Engineer: The target is an HPt domain-containing protein from Saccharomycetaceae: MISNIPTEVIDWSILNEIISMDEDDPEFSKMLIRQYIEQVTTTFNDIGNELDTTKDLNKLNSLGHFLKGSSATLGLQRIAWVCERIQNLGKKRSAGLDEGTVKDDQYYLDLIREALKEAKVEFILAKKELHDYYKTDF

The starting binder is a nanobody, numbered sequentially along its chain: QVQLVESGGGLVQAGGSLRLSCAASGFTWSGNIDAWFRRAPGKEREFVAAIQGDDFDTFYTDSVKGRFTISRDHAKNTVSLQMNSLRPEDTAVYYCATIVFKPIAIYWGQGTRVTVSA

Structure prediction before any mutation:
Amino acid sequence: MISNIPTEVIDWSILNEIISMDEDDPEFSKMLIRQYIEQVTTTFNDIGNELDTTKDLNKLNSLGHFLKGSSATLGLQRIAWVCERIQNLGKKRSAGLDEGTVKDDQYYLDLIREALKEAKVEFILAKKELHDYYKTDF
Amino acid sequence: QVQLVESGGGLVQAGGSLRLSCAASGFTWSGNIDAWFRRAPGKEREFVAAIQGDDFDTFYTDSVKGRFTISRDHAKNTVSLQMNSLRPEDTAVYYCATIVFKPIAIYWGQGTRVTVSA
Repeated sequence: MISNIPTEVIDWSILNEIISMDEDDPEFSKMLIRQYIEQVTTTFNDIGNELDTTKDLNKLNSLGHFLKGSSATLGLQRIAWVCERIQNLGKKRSAGLDEGTVKDDQYYLDLIREALKEAKVEFILAKKELHDYYKTDF
Repeated sequence: QVQLVESGGGLVQAGGSLRLSCAASGFTWSGNIDAWFRRAPGKEREFVAAIQGDDFDTFYTDSVKGRFTISRDHAKNTVSLQMNSLRPEDTAVYYCATIVFKPIAIYWGQGTRVTVSA
């Protein structure tokens, strides 16, 4: 199946609505972004630990859902796209096909581990664009 | 799950007042930021006012300072926007929003229309 990954790292039309709140509090959007980055970093570690220990696909589904929602809220479209894949793999759903073929847990765990690597790359790219915009490290 | 429902919009003469209300359900109010945004005809949605967390810090866009007051009633889980000295340029659909932090999300209401006649 052809993936429809978003072309832009950040959808600025979404993020600019949040930035508009900076008019009276210039640190508001930065604070929100710092909290997001902290939550993503923690959650990536939680996903890695889950993959290495308990291997609970329902937990991995929930963690993917967390990251997708938060990333989409800030307009981080490419991270959200990868995290939706993690979410779906935690429900034993593969891209482009119906539920007619369900594999072993390990099949989905392996795909989630690969998706986590992809999400980490997209996170670095997103942080670079945010650094370029705000002229500050996150 | 989370729902925000605005009320209180309507038609008012310039110089008049309206009070908007936003009722929240599906979450426990705690440390979130509540805000009002508005979308005037032909324009993008823009920030109006916010009230932060458990303190009473309030924030307003410049064009409404001194005229609008945001407030929160924790017991009723509602956020209000008192709009005084209304002008025709205040005509818009007004949206309440709640920004939560665990995880980061913004929830939006459906909007309530305010029309200010000259």

All structures and binding effects here are computed predictions, not measurements.

The first design is K102D in CDR3, where Lys102 only grazes the target's Gln39. How does it alter the interaction?

Analyst: The predicted interaction is essentially unaltered, so the starting design stays. Asp102 also grazes Gln39, though the binder's Ile104 loses its backbone hydrogen bonds to target Gln39 and Ser70. Charge seems to matter little at position 102.

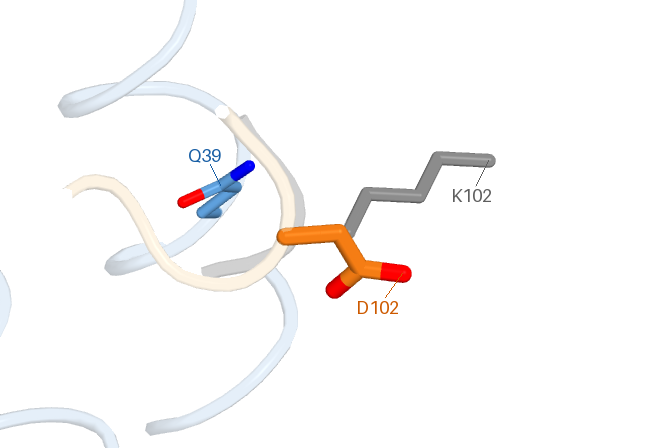
K102D beside Gln39, with the old side chain gray, the new one orange and the target's residues blue. In every panel, a dashed line is a polar contact in that particular model; some don't hold up in repeat predictions, and the text doesn't count them.

Engineer: Next come F101L and I106F in CDR3. Phe101 lies against target Met31, Leu32 and Gln35, with a backbone hydrogen bond to Gln39, and Ile106 touches target Ile18 and Thr73. Does the pair leave binding unchanged?

Analyst: Yes, predicted binding is about the same, and the pair is not kept. Leu101 retains only the backbone bond, Phe106 touches the same residues as before, and the binder's Ile99 gains target Leu32. The mutations may each be tolerated, or may offset one another.

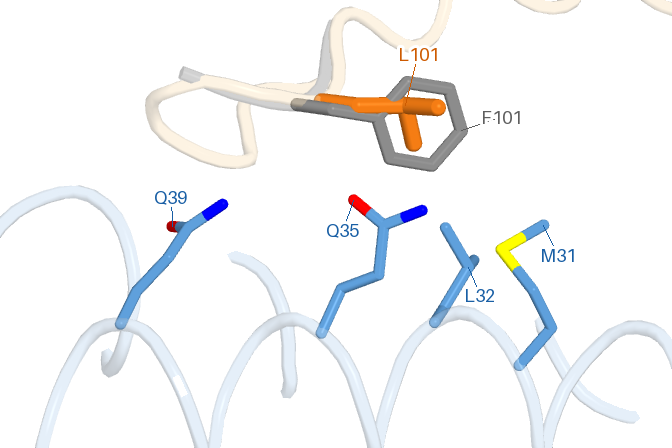
F101L with target Met31, Leu32, Gln35 and Gln39.

Engineer: Ala105 in CDR3 just brushes target Thr73. Does A105R weaken binding?

Analyst: No, it is predicted to strengthen it, giving the best design so far. Arg105 rests against target Gly69 and hydrogen-bonds to the backbone of His65, while the binder's Ile104 adds contact with target Gln39. The longer side chain probably reaches helix surface that alanine cannot.

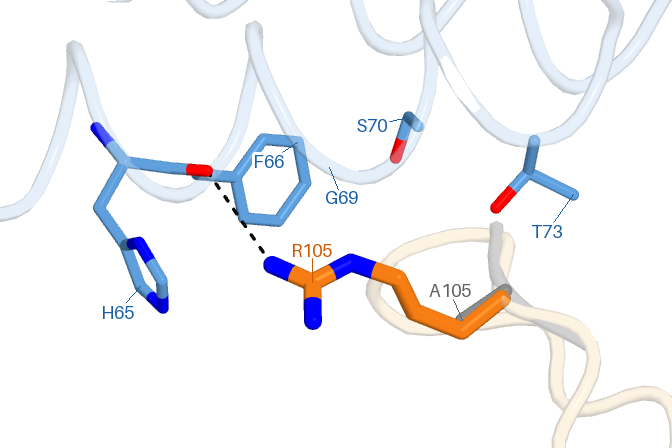
A105R with target His65, Gly69 and Thr73.

Engineer: With Arg105 carried forward, F101P replaces the ring lying against target Met31, Leu32 and Gln35. Is the effect on affinity positive, negative or null?

Analyst: Negative, by prediction, so Phe101 stays. No reliable binding arrangement emerges. Proline lacks an amide hydrogen and restricts the backbone, so it may distort the loop or disturb the bond to target Gln39.

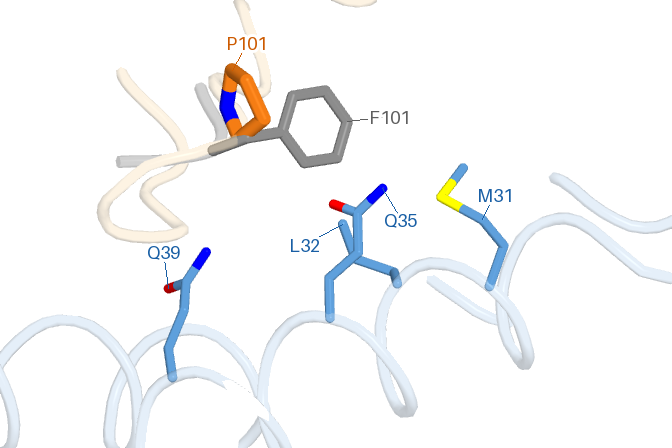
F101P with target Met31, Leu32, Gln35 and Gln39.

Engineer: Ile104 in CDR3 nestles among target Leu32, Gln35, Tyr36 and Gln39, with a backbone hydrogen bond to Ser70. How does I104H alter the interaction?

Analyst: The predicted interaction is greatly diminished, and the mutation is dropped. The binder cannot be placed with confidence. A polar, flat ring probably suits this partly hydrophobic site poorly.

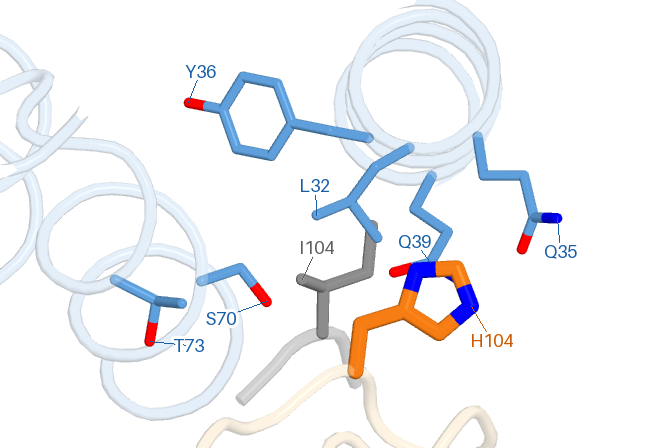
I104H laid onto the earlier design's pose, with target Leu32, Tyr36, Gln39 and Ser70.

Engineer: In CDR3, Pro103 touches target Phe66, and Ile106 touches target Ile18 and Thr73. Do P103F and I106L together leave binding unchanged?

Analyst: No, predicted binding goes down, so neither is kept. Phe103 still meets Phe66, but Leu106 trades its packing for a backbone hydrogen bond to Thr73. Binder residues 101 and 104 lose their backbone bonds to the target, although Lys102 gains one and some new packing appears elsewhere. The loop seems to settle differently, and either mutation could be responsible.

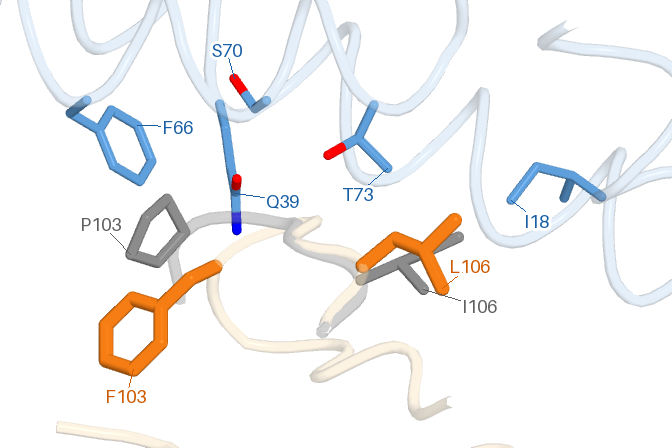
P103F and I106L with target Ile18, Phe66 and Thr73.

Engineer: Ile99 in CDR3 sits against target Met21 and Phe28, and Ile104 occupies its site by target Leu32 and Tyr36. Does I99L with I104E weaken binding?

Analyst: Yes, it is predicted to do so severely, and both are dropped. The modelled complex is too uncertain to show contacts. Burying a charge at 104 is a plausible cause, but its effect cannot be separated from that of I99L.

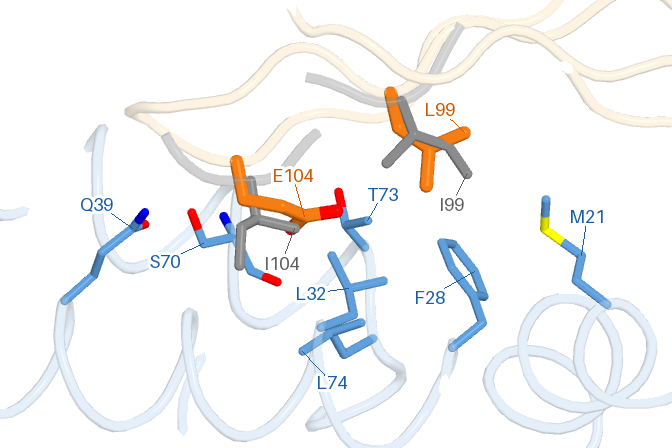
I104E and I99L laid onto the earlier design's pose, with target Met21, Phe28, Leu32 and Gln39.

Engineer: P103W and I106N replace the proline on target Phe66 and the isoleucine on target Ile18 and Thr73. Is their effect on affinity positive, negative or null?

Analyst: The computed effect is strongly negative, so the best design so far stands. There is no dependable structure to inspect. Tryptophan may crowd the loop or remove the shape proline gives it, and asparagine may sacrifice hydrophobic contact.

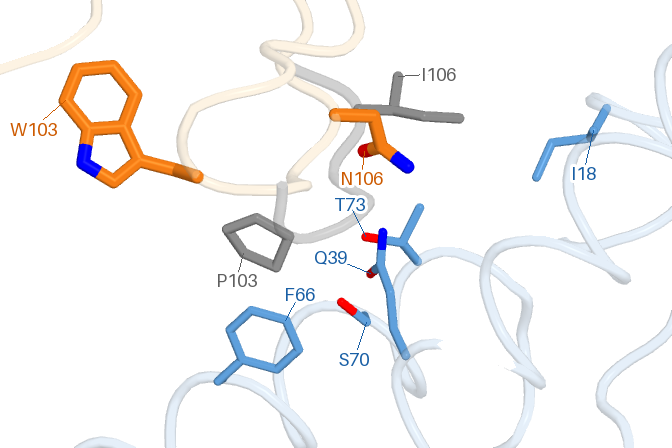
I106N and P103W laid onto the earlier design's pose, with target Ile18, Phe66 and Thr73.

Engineer: I104F puts phenylalanine where isoleucine meets target Leu32, Gln35, Tyr36 and Gln39. What happens to the interaction?

Analyst: It is greatly diminished in the prediction, so Ile104 stays. The binder's placement is again uncertain. Taken with the histidine and glutamate designs, this suggests that hydrophobicity is not enough and the site needs a compact aliphatic shape.

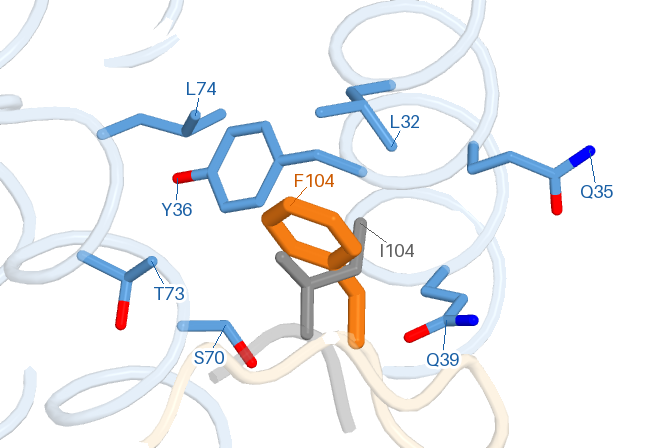
I104F with target Leu32, Gln35, Tyr36 and Gln39.

Engineer: Ala35 in CDR1 hardly reaches target Met21, while Phe101 covers target Met31, Leu32 and Gln35. Do A35S and F101W leave binding unchanged?

Analyst: No, binding is expected to go down, and neither is kept. No trustworthy arrangement emerges. Tryptophan might be too bulky against that helix, or serine too polar beside Met21.

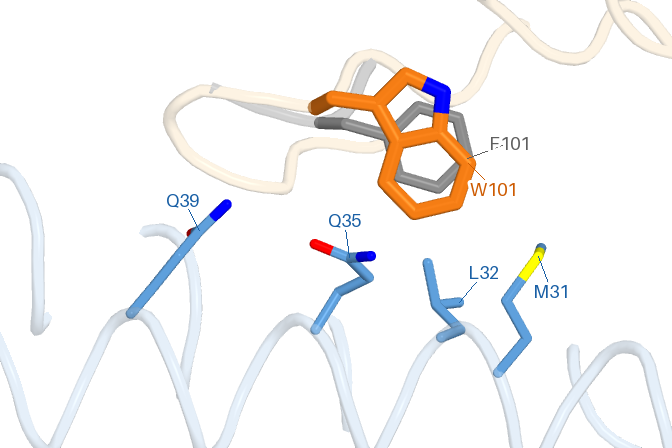
F101W with target Met31, Leu32, Gln35 and Gln39.

Engineer: Now D57K accompanies F101L. Asp57 in CDR2 has no consistent target contact, and Phe101 still lies on target Met31, Leu32 and Gln35. Does this pair weaken binding?

Analyst: No, predicted binding is much stronger, and both join Arg105 in the best design so far. Lys57 brushes target Asp25, and Leu101 keeps only the backbone bond to target Gln39. In the framework, Phe47 gains a backbone hydrogen bond to target Ser20, and Asp62 gains packing against target Glu23. The binder's Ile104 exchanges its packing on target Leu32, Gln35 and Gln39 for Leu74.

These contacts hardly explain so large a gain. Reversing a negative charge near the target's acidic loop, Glu23 to Asp25, plausibly helps, since electrostatic attraction needs no direct contact. F101L makes little difference when paired with I106F, which fits that reading, but neither mutation appears alone.

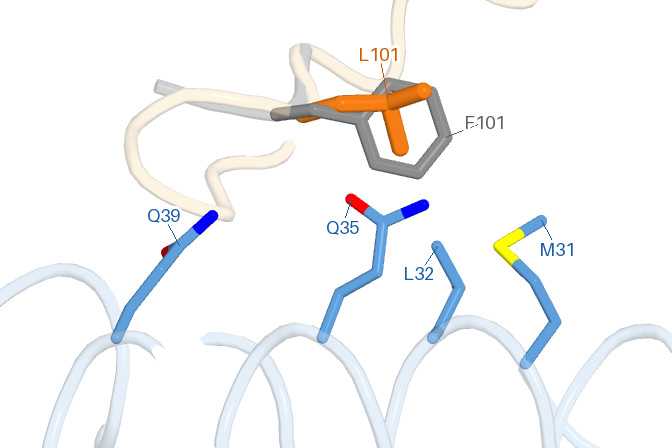
F101L with target Met31, Leu32, Gln35 and Gln39.

Engineer: In that design, Lys57 skims target Asp25 and Arg105 rests on target Gly69. Is the effect of K57Y with R105T positive, negative or null?

Analyst: Strongly negative for predicted affinity, so Lys57 and Arg105 stay. Tyr57 lies against Asp25, Thr105 only grazes target Thr73, and the binder's Phe47 loses its bond to target Ser20. Giving up both positive charges and arginine's reach probably outweighs the tyrosine's added contact.

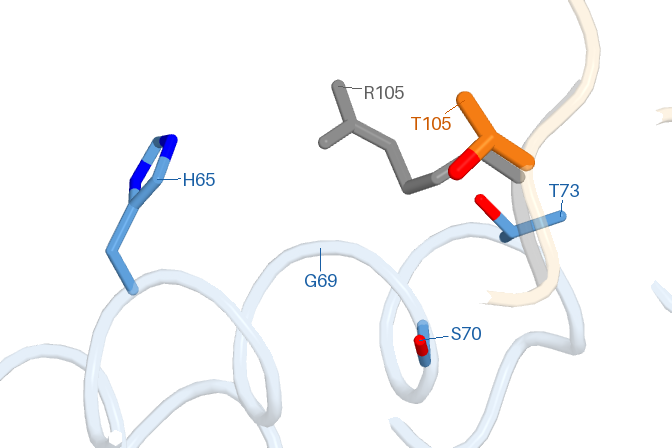
R105T with target His65, Gly69, Ser70 and Thr73.

Engineer: Neither Gln52 nor Phe56 in CDR2 touches the target consistently. How do Q52K and F56D alter the interaction?

Analyst: The predicted interaction is enhanced, and both enter the best design so far. Lys52 forms a salt bridge with target Asp25 and lies against Phe28, while Asp56 makes no lasting contact. The binder's Asp62 and Ile104 lose their packing on target Glu23 and Leu74, respectively. The salt bridge is an appealing explanation, though F56D may also contribute.

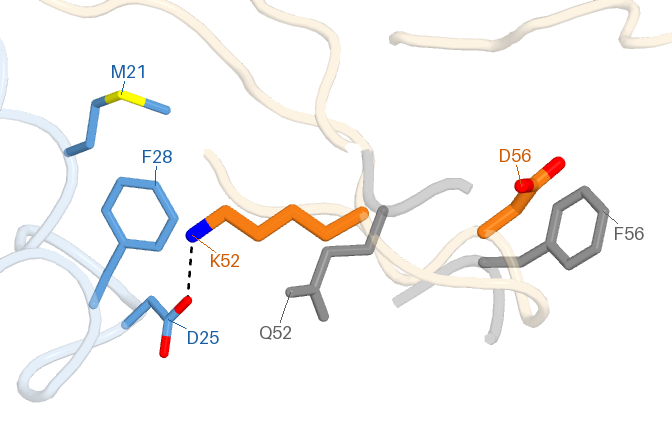
Q52K and F56D with target Met21, Asp25 and Phe28.

Engineer: The binder's Ile99 now touches target Met21, Phe28 and Leu32, and Arg105 still meets target Gly69. Does I99W with R105T weaken binding?

Analyst: Yes, predicted binding falls sharply, and both are dropped. Trp99 reaches target Ile18 but loses Phe28, and Thr105 scarcely meets target Thr73. In the framework, Tyr60 and Thr61 lose hydrogen bonds to target Asp24 and Glu23, and Arg45 loses packing against target Glu17. The large ring may shift the binder, but R105T also features in the earlier sharp drop with K57Y, so tryptophan cannot take sole blame.

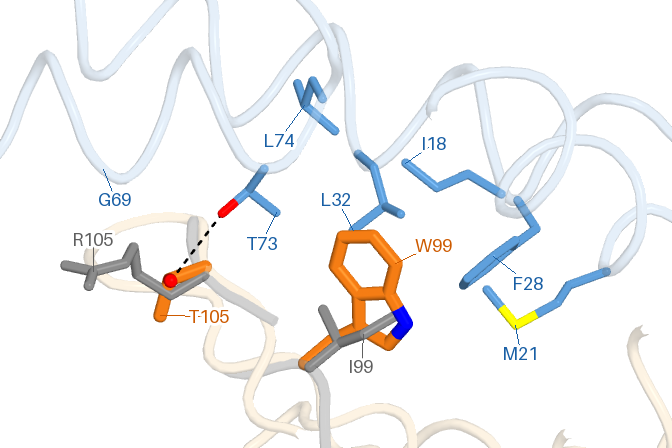
I99W and R105T with target Ile18, Met21, Phe28, Leu32, Gly69 and Thr73.

Engineer: Ile33 in CDR1 leans on target Phe28. Does I33L leave binding unchanged?

Analyst: No, predicted binding goes down, so Ile33 stays. Leu33 still touches Phe28, so the contacts do not explain the loss. Isoleucine's branching near the backbone may simply fit better.

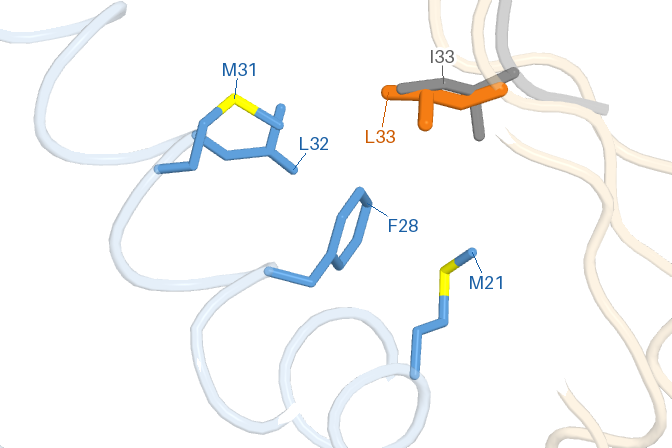
I33L with target Met21, Phe28, Met31 and Leu32.

Engineer: Which design is best overall?

Analyst: The one carrying Q52K, F56D, D57K, F101L and A105R. It has a confidently modelled interface and is predicted to bind far better than the start: QVQLVESGGGLVQAGGSLRLSCAASGFTWSGNIDAWFRRAPGKEREFVAAIKGDDDKTFYTDSVKGRFTISRDHAKNTVSLQMNSLRPEDTAVYYCATIVLKPIRIYWGQGTRVTVSA

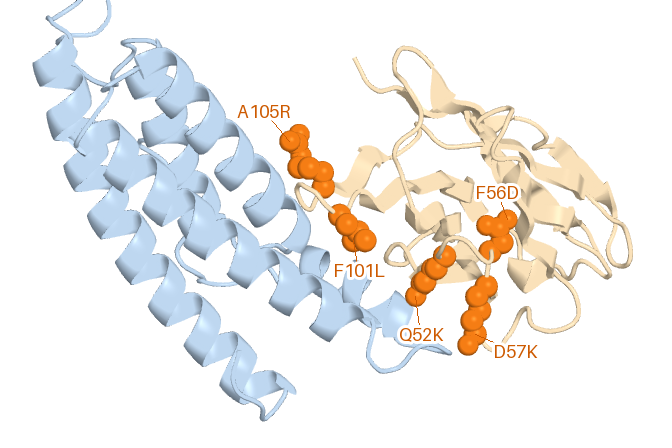
The whole final complex, with the target pale blue, the binder pale orange and the side chains that differ from the start as orange spheres.

Engineer: What does this target want from a binder?

Analyst: The predictions favor hydrophobic side chains against the target's Met21, Phe28 and Leu32, a patch covered by the binder's Ile33, Phe37, Phe47 and Ile99. They also favor positive charge facing its acidic residues: binder Arg45 at target Glu17, Lys65 at target Asp24, and Lys52 and Lys57 near target Asp25, although those last two each arrive with another mutation.

In CDR3, they favor isoleucine at 104, against target Tyr36 with backbone bonds to Gln39 and Ser70, and arginine at 105, reaching target Gly69. Pro103 on target Phe66 and Ile106 on target Thr73 are worth retaining. Position 101 accepts leucine or phenylalanine, and 102 tolerates either charge.

They argue against histidine or phenylalanine at 104, proline at 101 and leucine at 33. With less certainty, because the mutations come in pairs, they also disfavor glutamate at 104, tryptophan at 99 or 101, large aromatics at 103, threonine at 105 and asparagine at 106.